A binder to this site on RusA, a crossover junction endodeoxyribonuclease from Corynebacterium, had to cover exposed hydrophobic side chains while accommodating the charged groups and loop backbone around them. Everything said here about binding comes from computed structures and outcomes, not from measurements.

Target sequence: MTAPTTTPLLDCFIPGVPATQGSKRHVGNGRLVEMDKKLPTWRETIRLICRTKYKGEPIDAPVFVSVTFYLDRPKRPKFDRPATPGDLDKYMRALGDGLTGVVLKDDARIVHWDARKEYAPDSHMTGAHVTVKNAA

Starting binder sequence: QSEEERELLKQLLNALLKFDAGKLSAKELVDQMKEIIDEFAKEHPGFDAEEFFPEDVYSDDREEFLENVVDMIQRFIFKRLNQ

Co-folded model of the target and the binder:
């Protein structure tokens, strides 16, 4: 029996304030910049934490990625979960970019996402809990 | 345990990012982290600053030192998640 391994290739918590990637604004002369000003710091945090937790060459094989983004909870949230500005797929894009060149050779290697946004509980740091598993 | 712990972790992470970017020496990072931790410990009886930031975290090897600091921060976060 070749039961699926439960040992992930990466399993870590990336502390910080998650940011989105891919929302651009025009600044003149055909130039575009990212609207989320926290993105540079967030991507560098992803790279730093992942670089210390994953040793070896970036993975060049199909992977599954699971992630929970823990976001700041407002005092009076409209919903129990953060169905708020900041699209989940744009958080996923920032994570995929941050994993590229560190954990993964290319985020095109991600063949499955299990992703969600949650509010960070009062006793929990904001950030992202990430696992990466070999798909093959 | 709450906003003060998040602020502690945020300050430590910011200092670590400065070190990784080459804006701090290893000794400057240790000094800043000690200062941050000591200030937190003043307000939190029972917090063991030496357990959180042991002397063996420092390393002459830059990559090993970086790993030790990340492991220290992660250990604190993991302890919180399991409470």
């Amino acid at each position: 029996m070749t039961a699926p391994t439960t040992t992930p290739l990466l399993d870590c918590f990336i502390p910080g304030v998650p940011a989105t990637q891919g929302s651009k604004r025009h600044v003149g002369n055909g130039r575009l910049v990212e609207m989320d000003k926290k993105l540079p710091t967030w991507r560098e945090t992803i790279r730093l934490i992942c670089r210390t937790k994953y040793k070896g060459e970036p993975i060049d094989a199909p992977v599954f990625v699971s992630v929970t983004f823990y976001l700041d909870r407002p005092k009076r949230p409209k919903f129990d979960r953060p169905a708020t500005p900041g699209d989940l797929d744009k958080y996923m894009r920032a994570l995929g970019d941050g994993l590229t060149g560190v954990v993964l050779k290319d985020d095109a290697r991600i063949v499955h996402w299990d992703a969600r946004k949650e509010y960070a509980p009062d006793s929990h740091m904001t950030g992202a809990h990430v696992t990466v598993k070999n798909a093959a | 345990q709450s906003e003060e712990e998040r602020e502690l972790l945020k300050q430590l992470l910011n200092a670590l990012l400065k070190f990784d970017a080459g804006k701090l020496s290893a000794k400057e990072l240790v000094d800043q982290m000690k200062e941050i931790i000591d200030e937190f410990a003043k307000e939190h009886p029972g917090f063991d600053a030496e357990e959180f930031f042991p002397e063996d975290v420092y390393s002459d090897d830059r990559e090993e030192f970086l790993e030790n600091v990340v492991d220290m921060i992660q250990r604190f976060i993991f302890k919180r998640l399991n409470q």

The 83-residue minibinder used helices 1 and 3 to meet a target helix (Thr41 to Lys53), a strand (Phe13, Pro15) and nearby loops. Below, mutated residues belong to the binder, and the partners they touch belong to the target.

Trial 1 made K10L/D20Q/E63D/Q74L. On helix 1, Lys10 had no steady partner and Asp20 touched Leu48. Asp20 and helix 3's Glu63 both formed salt bridges with Arg51, while Gln74 hydrogen-bonded to the Phe13 backbone. The variant scored above the start and became the current lead. Leu10 packed against Val17, Leu74 covered Phe13 and Pro15, and Gln20 stayed on Leu48. Both Arg51 bridges vanished, so added hydrophobic contact may have outweighed them.

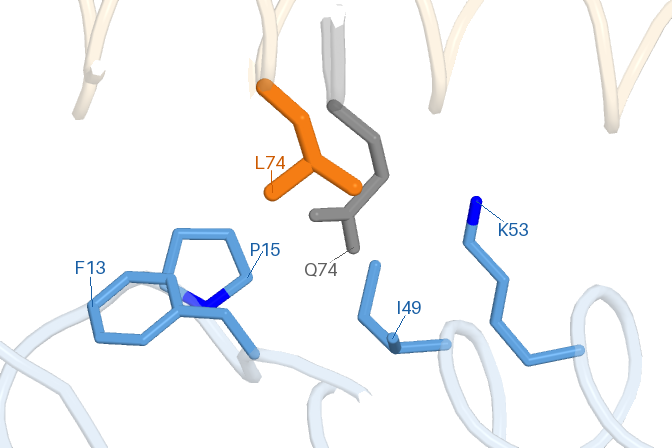
Q74L near target Phe13 and Pro15, with the old side chain gray, the new one orange and target residues blue. In every panel, a dashed line is a polar contact in that particular model; only those that persist from model to model count as bonds in the text.

Trial 2 tried L17I/L81A. Leu17 lay against Glu44 and Leu48, while Leu81, on helix 3, had no steady partner. The result was a predicted loss. Ile17 kept only Glu44, and Ala81 made no lasting contact. Either reduced packing or the smaller side chain at 81 could have been responsible.

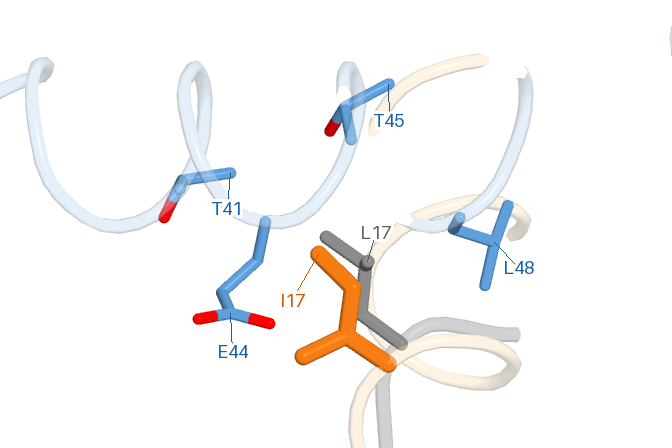
L17I near target Glu44 and Leu48.

Trial 3 paired the same Leu17 mutation with one at Leu9, which rested on His124, giving L9I/L17I. This brought a predicted gain and became the current lead. Ile9 kept His124, Ile17 again touched only Glu44, and binder Ser2 gained packing on Ser123 and hydrogen bonds to His124. A better fit against that loop may explain the gain, and L17I alone seemed less likely to explain the earlier loss.

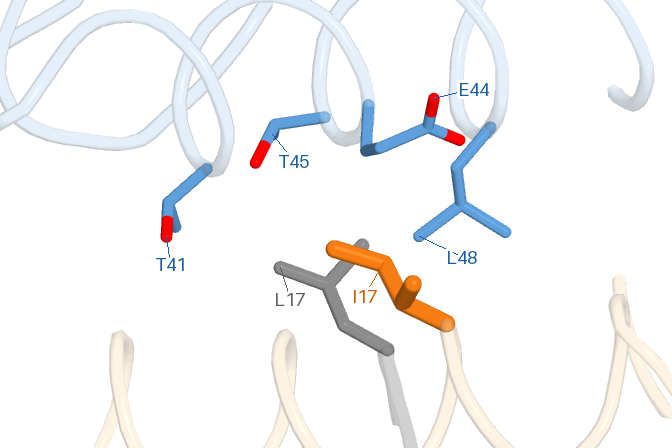
L17I beside target Glu44, Thr45 and Leu48.

Trial 4 introduced E3Q/I17W/D71E/R80Y. Glu3 grazed Ser123, Ile17 touched Glu44, Asp71 paired with Lys53, and Arg80 lay on His124. The predicted loss was large, with no reliable binding arrangement. Tryptophan may have crowded the target helix, though any of the four could have contributed.

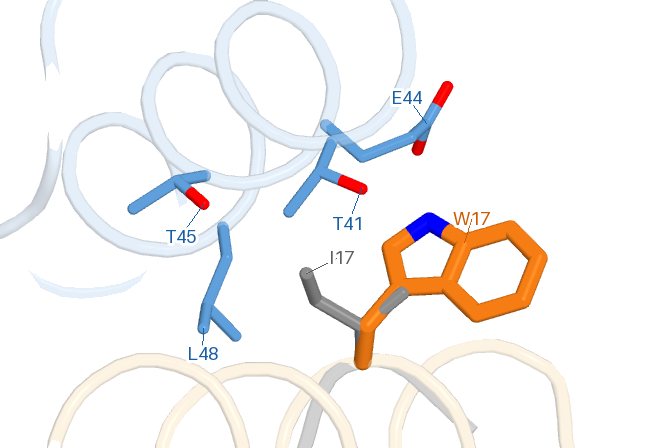
I17W overlaid on the earlier pose, near target Glu44 and Leu48.

In trial 5, E5K/D63N/V70L/I73L, Glu5 had touched His124, Asp63 had no steady partner, Val70 sat on Ile49 and Thr52, and Ile73 brushed Pro15. The variant scored far below the current lead. The replacements kept those partners and Asn63 grazed Lys55, but binder Leu10 lost Gly16 and Leu74 lost Pro15. The reshaped helix 3 side chains perhaps shifted the fit.

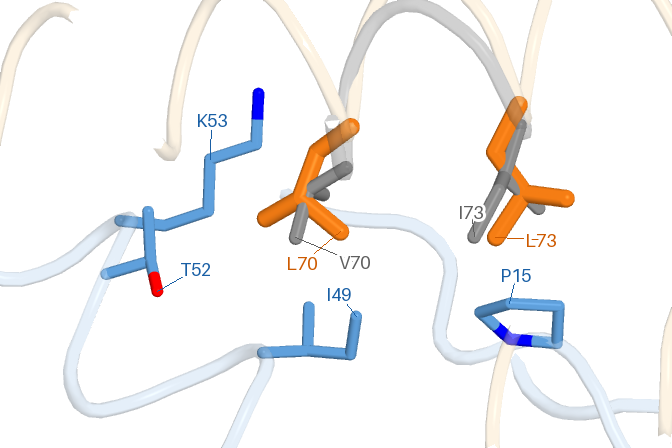
V70L/I73L near target Pro15, Ile49 and Thr52.

Trial 6 was D71N/I77V/F78M/R80Y, all on helix 3. Besides the Asp71–Lys53 and Arg80–His124 pairs, it altered Phe78, which touched Phe13, and Ile77, which covered Phe13, Pro15 and Met125. A large predicted loss followed, and the binder's placement was uncertain. Removing a charge while trimming the hydrophobic cluster was plausibly too much.

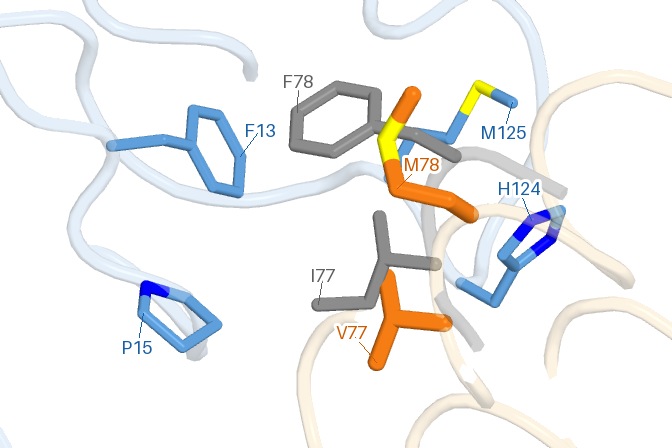
I77V/F78M overlaid on the earlier pose, near target Phe13, Pro15 and Met125.

Trial 7 combined E3V/L66G/D71T/L74H. Glu3 skimmed Ser123, Leu66 skimmed Leu48 and Thr52, Asp71 bridged to Lys53, and Leu74 covered Phe13 and Pro15. It scored well below the current lead. Val3 still grazed Ser123 and His74 hydrogen-bonded to the Phe13 backbone, but Gly66 and Thr71 had no steady partners. The missing salt bridge and glycine's tendency to destabilize helices were both suspects.

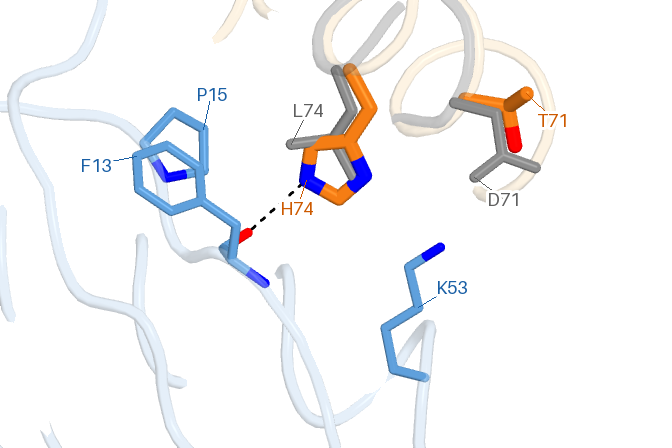
L74H/D71T near target Phe13, Pro15 and Lys53.

Trial 8 made E5Y/R6Q, where both original residues touched His124 and Arg6 also met Ser123 and formed a salt bridge with Asp72. This gave a predicted loss. Tyr5 stayed on His124, while Gln6 touched Val17 and hydrogen-bonded to Asp72, Thr126 and the Ser123 backbone. Those neutral bonds may not have replaced the charge pair, and binder Ile77 also lost Phe13.

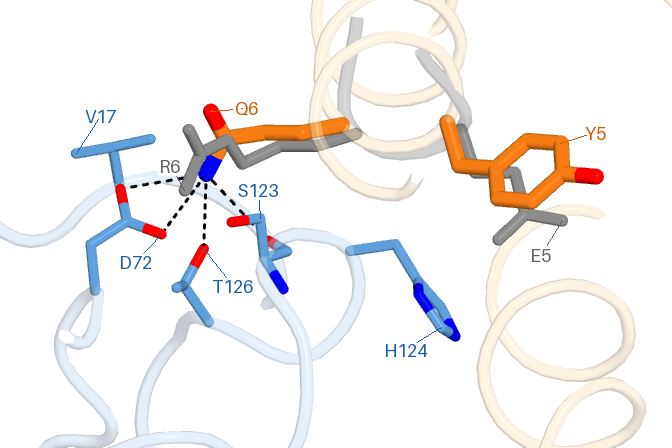
R6Q/E5Y near target Asp72, Ser123 and His124.

For trial 9, I17N/L74T/F78W/R80Q, the existing contacts were Ile17 with Glu44, Leu74 with Phe13 and Pro15, Phe78 with Phe13, and Arg80 with His124. The variant fell far below the current lead. Trp78 kept Phe13 and Gln80 hydrogen-bonded to His124, but Asn17 only brushed Leu48 and Thr74 lost steady contact. Small polar side chains probably left these surfaces poorly covered.

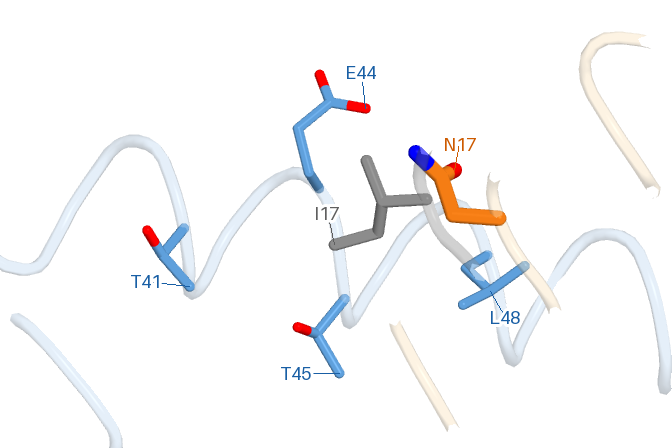
I17N near target Glu44 and Leu48.

Trial 10 tested E5Y/N14S/Q20D/L74H. Glu5 touched His124, Asn14 grazed Thr41, Gln20 rested on Leu48, and Leu74 spanned Phe13 and Pro15. It scored below the current lead. Tyr5 kept His124, Ser14 lost contact, and Asp20 regained Arg51 while retaining Leu48. His74 packed and hydrogen-bonded at Phe13 but left Pro15. These mixed changes pointed to no clear cause.

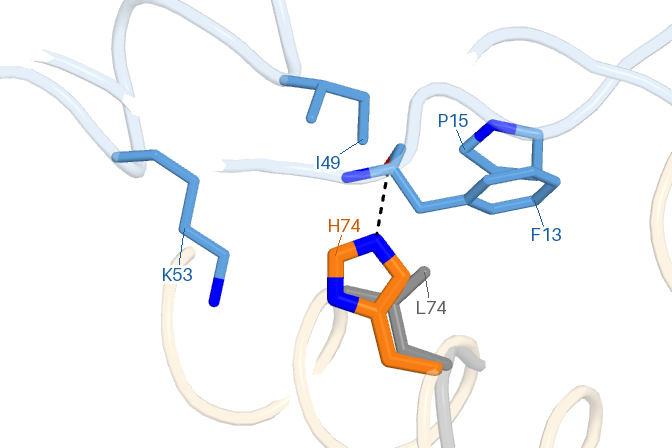
L74H near target Phe13 and Pro15.

Trial 11, L10K/R80K, replaced the leucine on Gly16 and Val17 and the arginine on His124. The outcome was a large predicted loss. Lys80 still reached His124, whereas Lys10 found no steady partner and binder Ser2 lost its packing on Ser123. Uncovering Val17 was the likelier cause, although R80K was not tested separately.

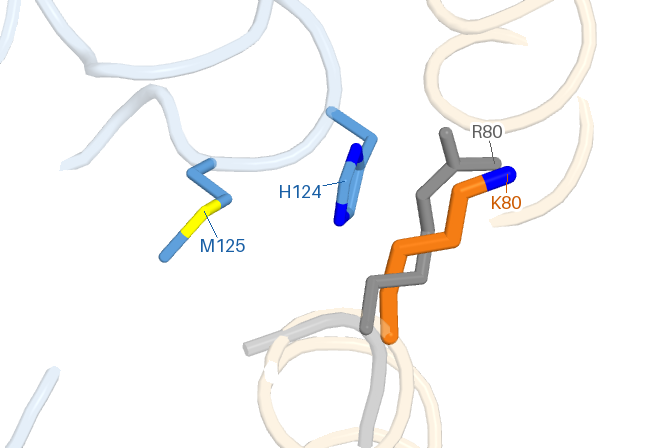
R80K near target His124 and Met125.

Trial 12 used E67V/L74R. Glu67, on helix 3, lightly touched Thr52, and Leu74 sat on Phe13 and Pro15. The variant scored far below the current lead and had no dependable modelled position. Arginine may have been unwelcome on a hydrophobic patch near Lys53, and valine is also a poorer helix former than glutamate.

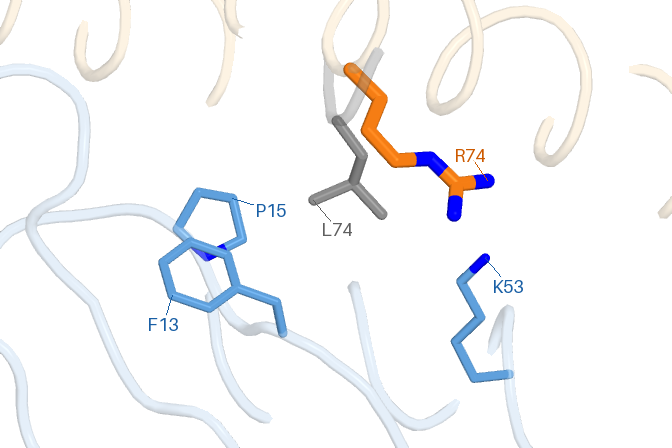
L74R overlaid on the earlier pose, near target Phe13, Pro15 and Lys53.

Trial 13 applied just Q20D/L74H, at the contacts with Leu48 and with Phe13 and Pro15. It scored about level with the current lead, which was retained. Asp20 again bridged to Arg51, and His74 packed against Phe13 and bonded to its backbone. These polar contacts apparently offset the lost Pro15 packing, which implicated E5Y or N14S in trial 10.

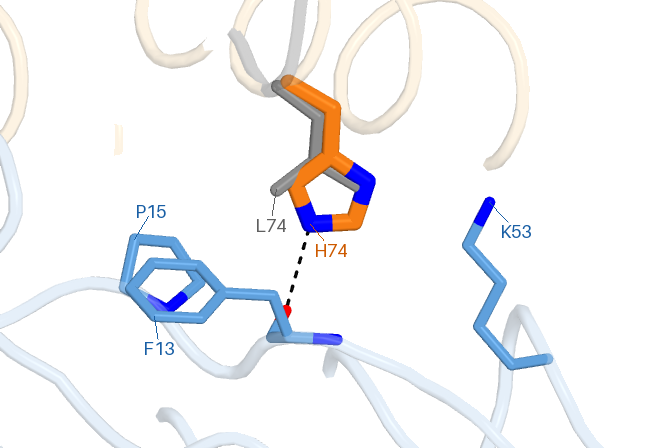
L74H beside target Phe13, Pro15 and Lys53.

Trial 14 made L13Y/I17V/I77V/L81M. Leu13 lay on Pro15 and Thr45, Ile17 on Glu44, Ile77 on Phe13, Pro15 and Met125, and Leu81 now on Met125. A large predicted loss resulted, without a trustworthy pose. Tyrosine may have overfilled its space while the valines underfilled theirs.

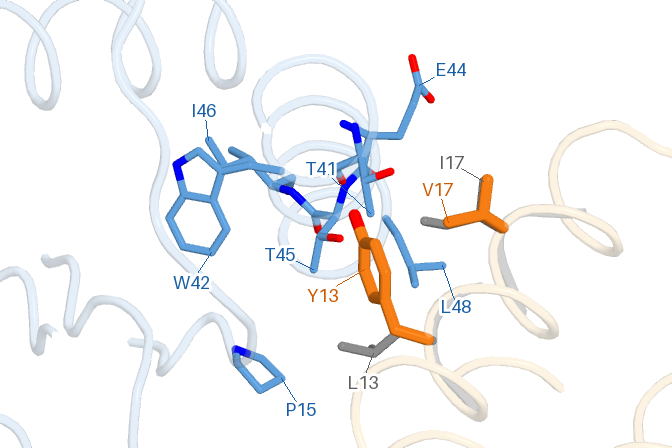
L13Y/I17V overlaid on the earlier pose, near target Pro15, Glu44 and Thr45.

In trial 15, E5D/L66Y, Glu5 had rested on His124 and Leu66 had brushed Leu48 and Thr52. The pair scored far below the current lead. Asp5 kept His124 and Tyr66 grazed Thr52, but binder Leu74 lost Phe13. The bulky ring may have displaced helix 3, although the contacts explained little.

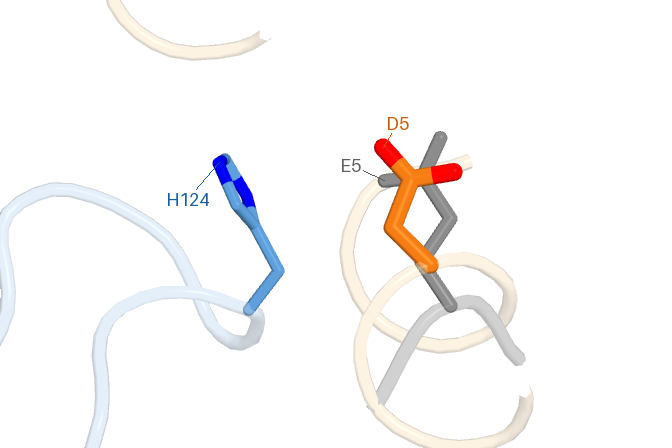
E5D near target His124.

Trial 16 tried L74V/R80A, shortening the side chain on Phe13 and Pro15 and the one on His124. The predicted loss was large, and no convincing complex emerged. Both replacements probably lacked the reach to maintain packing.

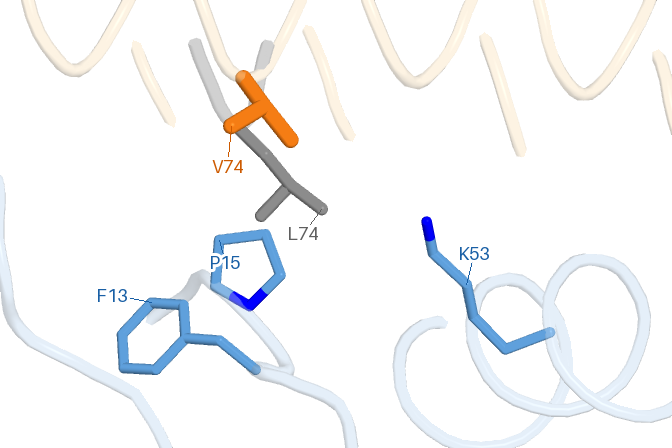
L74V overlaid on the earlier pose, near target Phe13 and Pro15.

The best design overall came from trial 3 and carried L9I/K10L/L17I/D20Q/E63D/Q74L. It scored far above the start, with a confidently predicted interface.

Final binder sequence: QSEEERELILQLLNALIKFQAGKLSAKELVDQMKEIIDEFAKEHPGFDAEEFFPEDVYSDDRDEFLENVVDMILRFIFKRLNQ

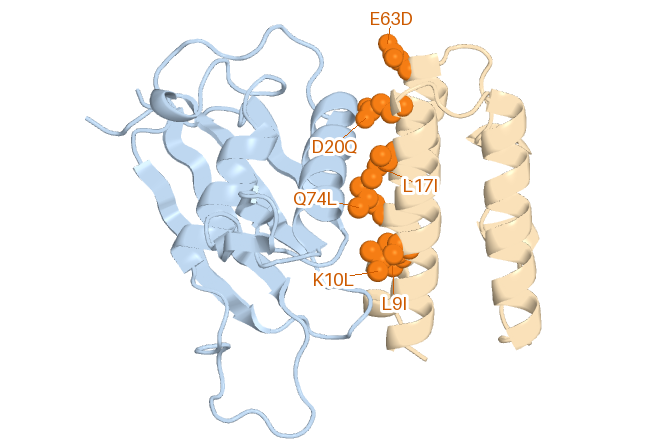
The whole final complex, with the target pale blue, the binder pale orange and side chains that differ from the start as orange spheres.

The predictions favored medium-sized hydrophobic side chains along both binder helices. On helix 1, that meant Leu10 on target Gly16 and Val17, Leu13 on Pro15 and Thr45, Leu16 on Leu48, and Ile17 against Glu44. On helix 3, Val70 met Ile49 and Thr52, while Leu74, Ile77, Phe78 and Leu81 covered the Phe13, Pro15 and Met125 patch. Around that core, the best design held the target's Ser123–His124 loop with Ser2, Glu5, Ile9 and Arg80, and paired Arg6 with target Asp72 and Asp71 with target Lys53. Bridging to Arg51 appeared optional, and histidine at 74 was tolerated alongside Asp20.

The predictions disfavored variants with lysine at binder position 10, bulky aromatics at 13, 17 or 66, valine at 77, short side chains or arginine at 74, or replacements for Arg6, Asp71 or Arg80. Because these mutations always came in groups, each remains a caution rather than an isolated effect.